Designing a nanobody against a tetratricopeptide repeat protein

The target was a tetratricopeptide repeat (TPR) protein from Verrucomicrobiota, or possibly one domain of it. Its binding site spanned helices and loops bearing charged, polar and hydrophobic side chains.

Target sequence: MSENEYISELRARWPRGWSSDQPNFEATPETIALADEAVREFPDSPKLWCMRGDLIQLASESCPHSLDDVLACYQRATEIDPQFVEAWESMGHFHSAVLDDEHTAQRFFNEAERLSGHHVA

Starting nanobody sequence: QVQLVESGGGLVQAGGSLRLSCAASGRTFGRYDMGWFRQAPGKEREFVAAIDWEYGDTYYADSVKGRFTISRDNAKNTVYLQMNSLKPEDTAVYYCAAWYPYRRGANDDDIAYWGQGTQVTVSS

All structures were modelled, so every binding effect below is a prediction rather than a measurement. Residues are numbered sequentially along each chain, not by an antibody scheme. Each variant was built from and compared with the reference, the best design up to that point.

1. The substitutions G26N in CDR1 and G105R in CDR3 replaced binder glycines that had no lasting contact with the target. Predicted affinity worsened, and the starting design remained the reference. The variant could not be placed reliably on the target. Lost contacts did not explain this, though the loops may have needed glycine's small size or flexibility.

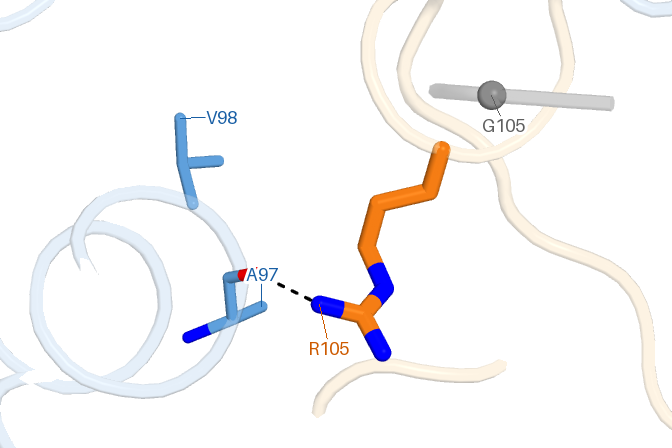
The G105R substitution near target A97 and V98, with the old residue in gray, the new one in orange and the target's residues in blue. Here and below, any dashes link polar atoms that lie close in one sampled model; some don't hold up in repeat predictions, and the text doesn't count them.

2. T28I in CDR1 came with D52S and D57N in CDR2. Binder T28 had grazed target F109, D52 had no stable partner, and D57 had formed a salt bridge with target R11. Versus the reference, the variant was predicted to bind worse and was dropped. Its position on the target was uncertain. Removing negative charge near an arginine may have contributed, but no substitution was tested alone.

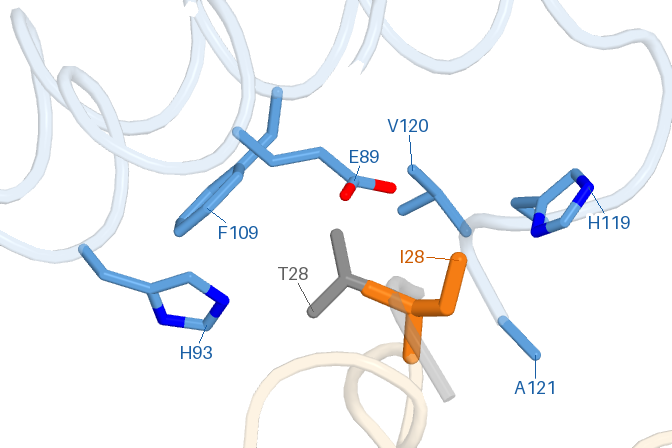
T28I, shown with target residues including E89, H93 and F109.

3. P101F, Y102P and R104S all lay in CDR3. The backbone of binder P101 had hydrogen-bonded to target W14, Y102 had rested against target D54, Q57 and H93, and R104 against target Q57. With these on the binder, predicted binding was about flat, and the reference stood. The nanobody shifted: F101 met target D54, P102 and S104 brushed target W14 and W18 respectively, and binder Y100 lost its hydrogen bond to target H93. The new phenylalanine may have partly replaced the missing tyrosine ring.

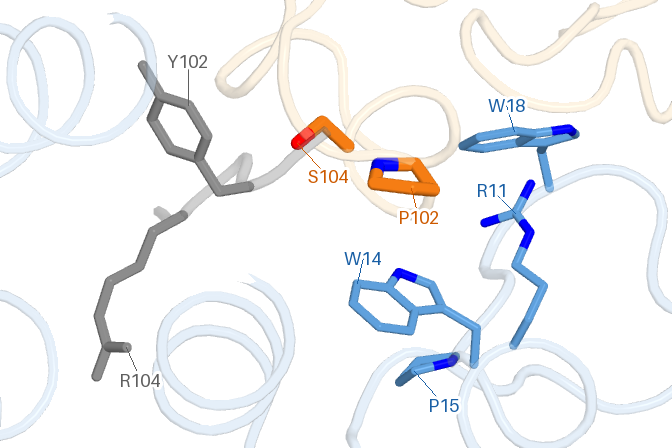
Y102P and R104S near target R11, W14, P15 and W18, with the old binder overlaid on the new pose.

4. Y32L, Y55F and R103Y altered CDR1, CDR2 and CDR3 respectively. Binder Y32 had leaned on target H93 and Y55 on target R11, while R103 had skimmed target F25 and L58. Predicted affinity was roughly maintained, leaving the reference unchanged. In a shifted pose, F55 stayed against target R11, L32 had no regular partner and Y103 grazed target H93. Binder D57 lost its salt bridge and Y102 left target Q57, so these contacts seemed dispensable or compensated here.

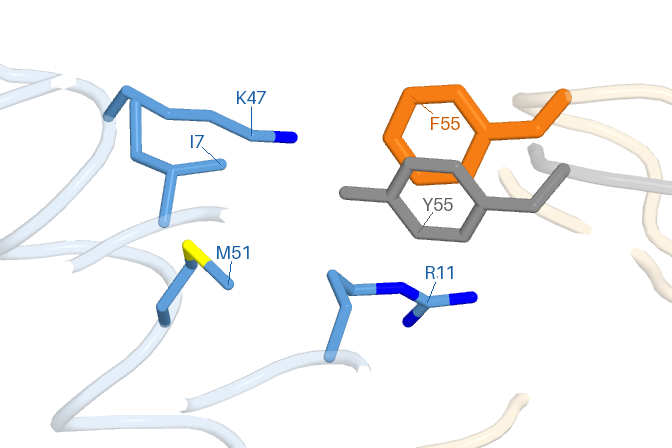
Y55F among target I7, R11, K47 and M51.

5. Y32F removed the hydroxyl from the binder ring beside target H93, and Y102L replaced the ring lying against target D54, Q57 and H93. Compared with the reference, the pair was expected to bind worse and was discarded. No dependable pose emerged. Each tyrosine had already been replaced without a net cost, so the penalty probably depended on these particular side chains or their combination.

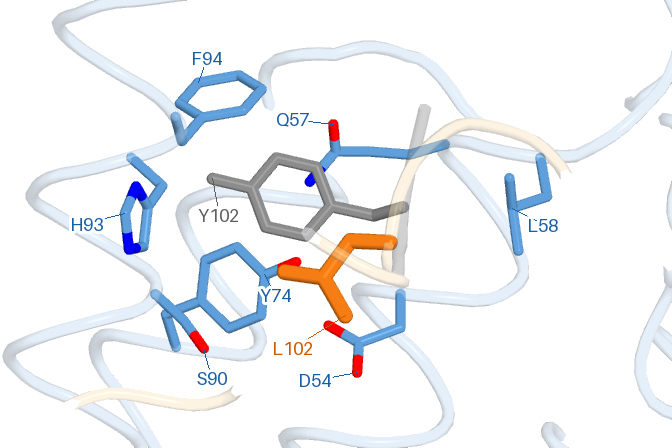
Y102L, with target residues including D54, Q57 and H93.

6. Y32T and W99M removed binder aromatics that had touched target H93 and W18 respectively. Computed binding was down against the reference, which was kept. The model gave no trustworthy placement. Since the ring at binder position 32 had been expendable in variant 4, losing the broad contact between tryptophans was a plausible, unproven cause.

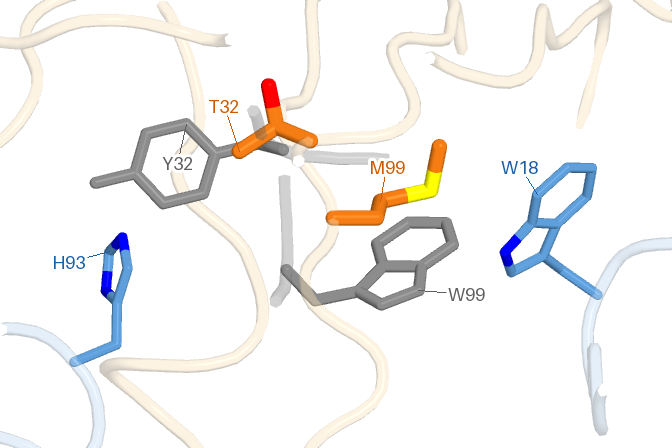
W99M and Y32T, with target W18 and H93.

7. R27N and R31N in CDR1 accompanied Y100I in CDR3. Binder R27 had lain against target F109, R31 had formed salt bridges with target E86 and E89, and Y100 had touched and hydrogen-bonded to target H93. Predicted affinity worsened greatly, and the reference stayed. The binding geometry was unresolved, but a short, neutral asparagine cannot reproduce arginine's pairing with glutamates, which made R31N a reasonable suspect.

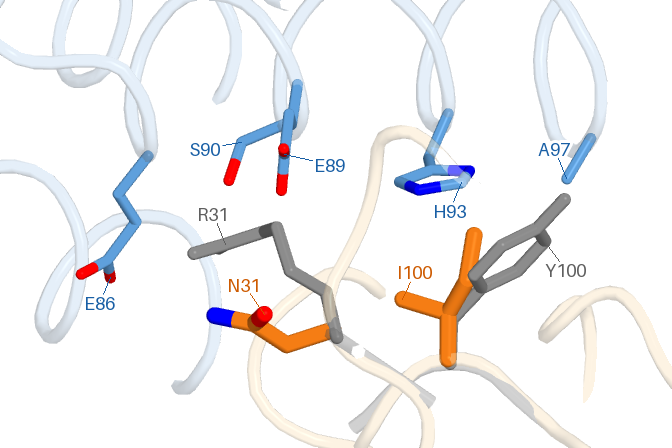
R31N and Y100I near target E86, E89 and H93, with the variant overlaid on the earlier design's pose.

8. R31L was combined with Y55F and Y59R in CDR2. Binder R31 had paired with target E86 and E89, Y55 had contacted target R11, and Y59 had lain along target R16 and hydrogen-bonded to it. Versus the reference, this variant was predicted to bind worse and was set aside. No convincing pose was found. Charge offered a possible explanation, as leucine could not pair with the acids and the new arginine might repel target R16.

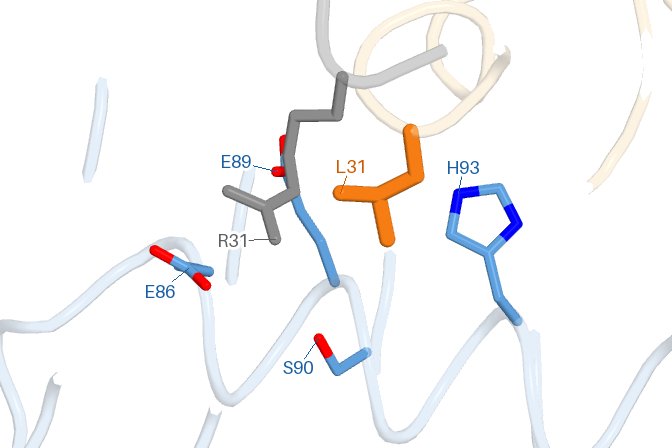
R31L beside target E86, E89, S90 and H93.

9. Y55F was paired with Y100H. Binder Y55 had rested on target R11, and Y100 had held target H93 through packing and a hydrogen bond. With these on the binder, predicted binding was up, and the variant became the reference. The pose moved, and F55 now contacted target R11, W14 and M51, while H100 had no persistent partner. Binder R31, D33 and E54 gained packing against target S90, W18 and W14 respectively, whereas binder R27 left target F109 and Y102 left target D54. A ring without a hydroxyl plausibly suited the hydrophobic patch, but Y55F had also appeared in variants 4 and 8 and could not take sole credit.

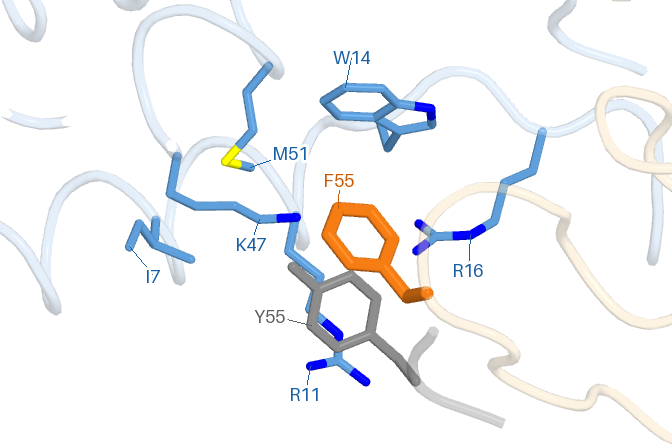
Y55F, with target residues including R11, W14 and M51.

10. E54R in CDR2 came with R103T and A106I in CDR3. Binder E54 had touched target W14 and paired with target K47, but sat near the target's acidic D54 and E86. Binder R103 had contacted target F25 and bonded backbone to backbone with target Q57, while A106 had no stable contact. Predicted affinity improved greatly, and all three substitutions entered the reference. Binder R54 formed salt bridges with target D54 and E86 and lay against target W14 and M51. T103 kept its predecessor's contacts and added a hydrogen bond to the backbone of target L58, while I106 stayed unengaged. Binder R31 traded a salt bridge with target D54 for one with E89, and R27 gained a hydrogen bond to target Q106. Turning repulsion into attraction at the acidic patch probably outweighed placing a positive charge near target K47, although E54R was not isolated.

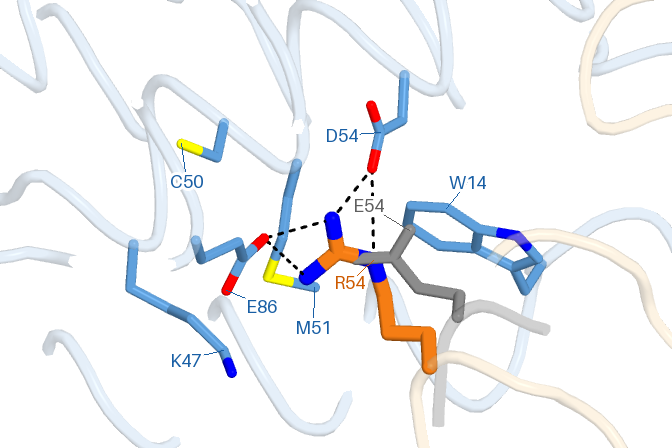
E54R among target W14, K47, M51, D54 and E86.

11. The substitutions were R27K, R31D and Y102F. Binder R27 had engaged target E102, Q106 and F109; R31 had engaged target E86, E89, S90 and H93; and Y102 had touched target Q57 and V98. Versus the reference, the variant was predicted to bind far worse and was dropped. The pose shifted, K27 held no steady partner, and D31 sat near the like charge of target E89. Although F102 nestled against target D54, Q57, S90 and H93, binder T103 lost its backbone bond to target Q57. Disrupted charge pairing in CDR1 probably contributed.

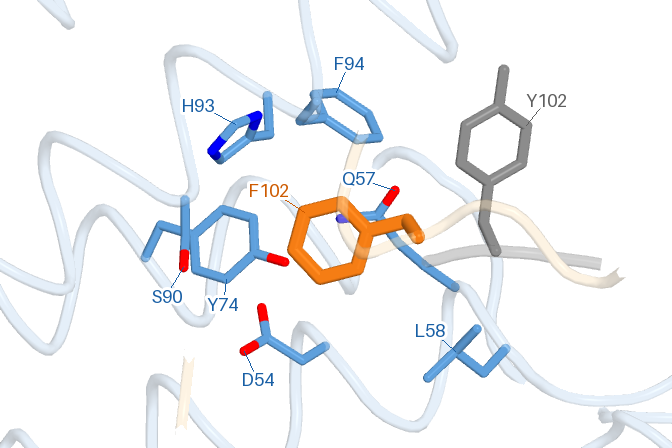
Y102F, with target residues including D54, Q57, S90 and H93.

12. T28I and D57S were joined by I111L in CDR3. Binder T28 had rested on target H93, D57 had formed salt bridges with target R11 and R16, and I111 had no regular contact. Modelled binding was down against the reference, which was retained. Neither I28 nor L111 engaged the target steadily, and S57 offered only a hydrogen bond to target R11. Variant 2 had also combined T28I with a neutral residue at 57, so either change could have been responsible.

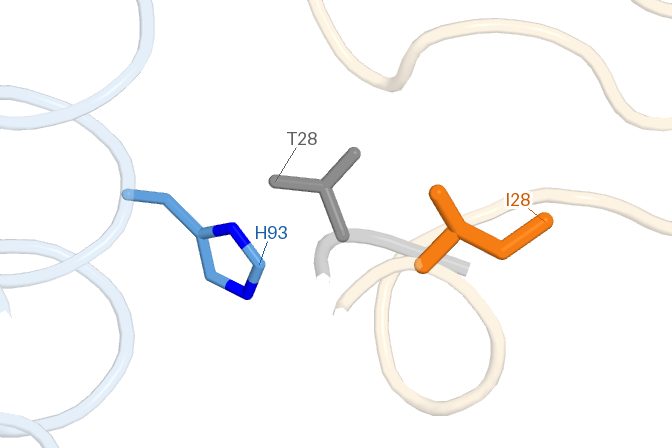
T28I and target H93.

13. Y59H in CDR2 was paired with R104P in CDR3. Binder Y59 had hydrogen-bonded to target R16 and lain against it and W18. Binder R104 had hydrogen-bonded to the target backbone at I56, Q57 and H65 and touched target A59. Predicted affinity worsened sharply, so neither substitution was kept. H59 touched target R16 and S19 without the hydrogen bond, P104 made only glancing contacts, and binder D33 and A50 parted from target W18. Proline lacks both a backbone NH and arginine's side-chain donors, which likely mattered in this pose, although serine had been tolerated there in variant 3.

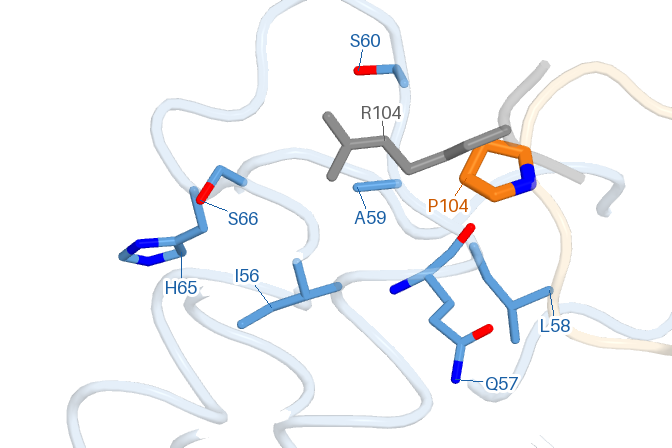
R104P, with target residues including I56, Q57, A59 and H65.

14. F29V, R54G and Y102F spanned the three CDRs. Binder F29 had no lasting target contact, R54 had paired with target D54 and E86 while covering W14 and M51, and Y102 had touched target Q57 and V98. Relative to the reference, the variant was expected to bind far worse and was discarded. It could not be positioned with confidence. Losing the arginine's charge and bulk was a likely cause, though Y102F had also been present in variant 11.

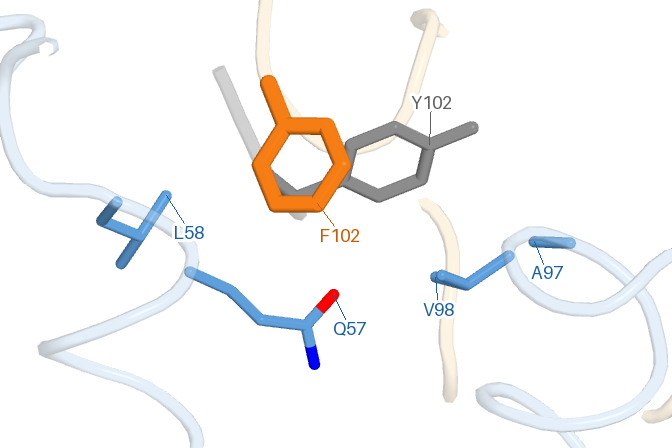
Y102F beside target Q57, L58, A97 and V98.

15. R27L, Y59H and T103S were made together. Binder R27 had formed a salt bridge with target E102 and contacted Q106 and F109, Y59 had held target R16 and W18, and T103 had engaged target F25, Q57 and L58. With these on the binder, predicted binding was far down, and the reference stood. L27 and S103 lacked stable contacts, and H59 retained only target W18. The loss of polar bonds across all three loops probably added up.

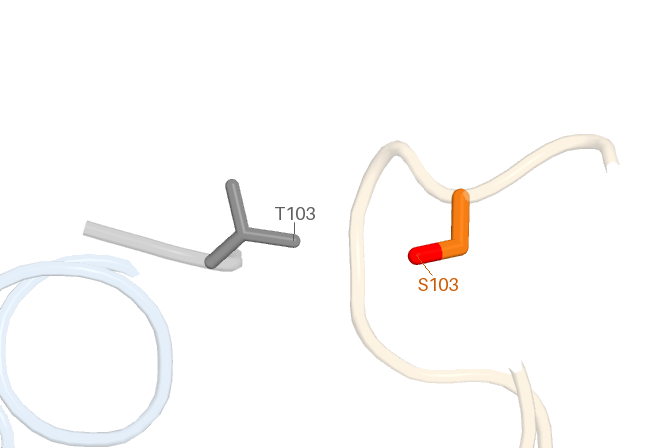
T103S with the old binder overlaid on the new pose and no target residue near enough to draw.

The best design overall was variant 10, carrying E54R, Y55F, Y100H, R103T and A106I. It was predicted to bind far better than the start, and its interface was modelled with confidence.

Final sequence: QVQLVESGGGLVQAGGSLRLSCAASGRTFGRYDMGWFRQAPGKEREFVAAIDWRFGDTYYADSVKGRFTISRDNAKNTVYLQMNSLKPEDTAVYYCAAWHPYTRGINDDDIAYWGQGTQVTVSS

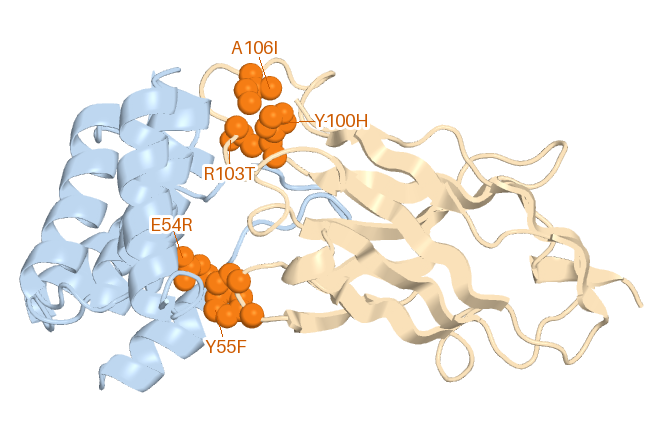
The final complex, with the target in pale blue, the binder in pale orange and side chains that differ from the start as orange spheres.

The predictions favored a binder that matched the target's charges patch by patch. Binder arginines suited the acidic surface, with R27 facing target E102, R31 facing target E89, and R54 facing target D54 and E86. The basic patch suited aspartates, with binder D52 at target R16 and D57 at target R11 and R16.

They also favored hydrophobic cover for the target's tryptophans: binder F55 against target W14 and M51, and binder F47, A50, Y59 and W99 around target W18, with Y59 also hydrogen-bonding to target R16. In CDR3, the preferred arrangement placed Y102 against target Q57 and V98, while T103 and R104 bonded to the target backbone around Q57.

The changes to avoid, judged by predicted binding and always tested in combination, were removing the binder's arginines at 27, 31 or 54, neutralizing D57, replacing Y59 or W99, trimming T103 to serine, and putting proline at 104.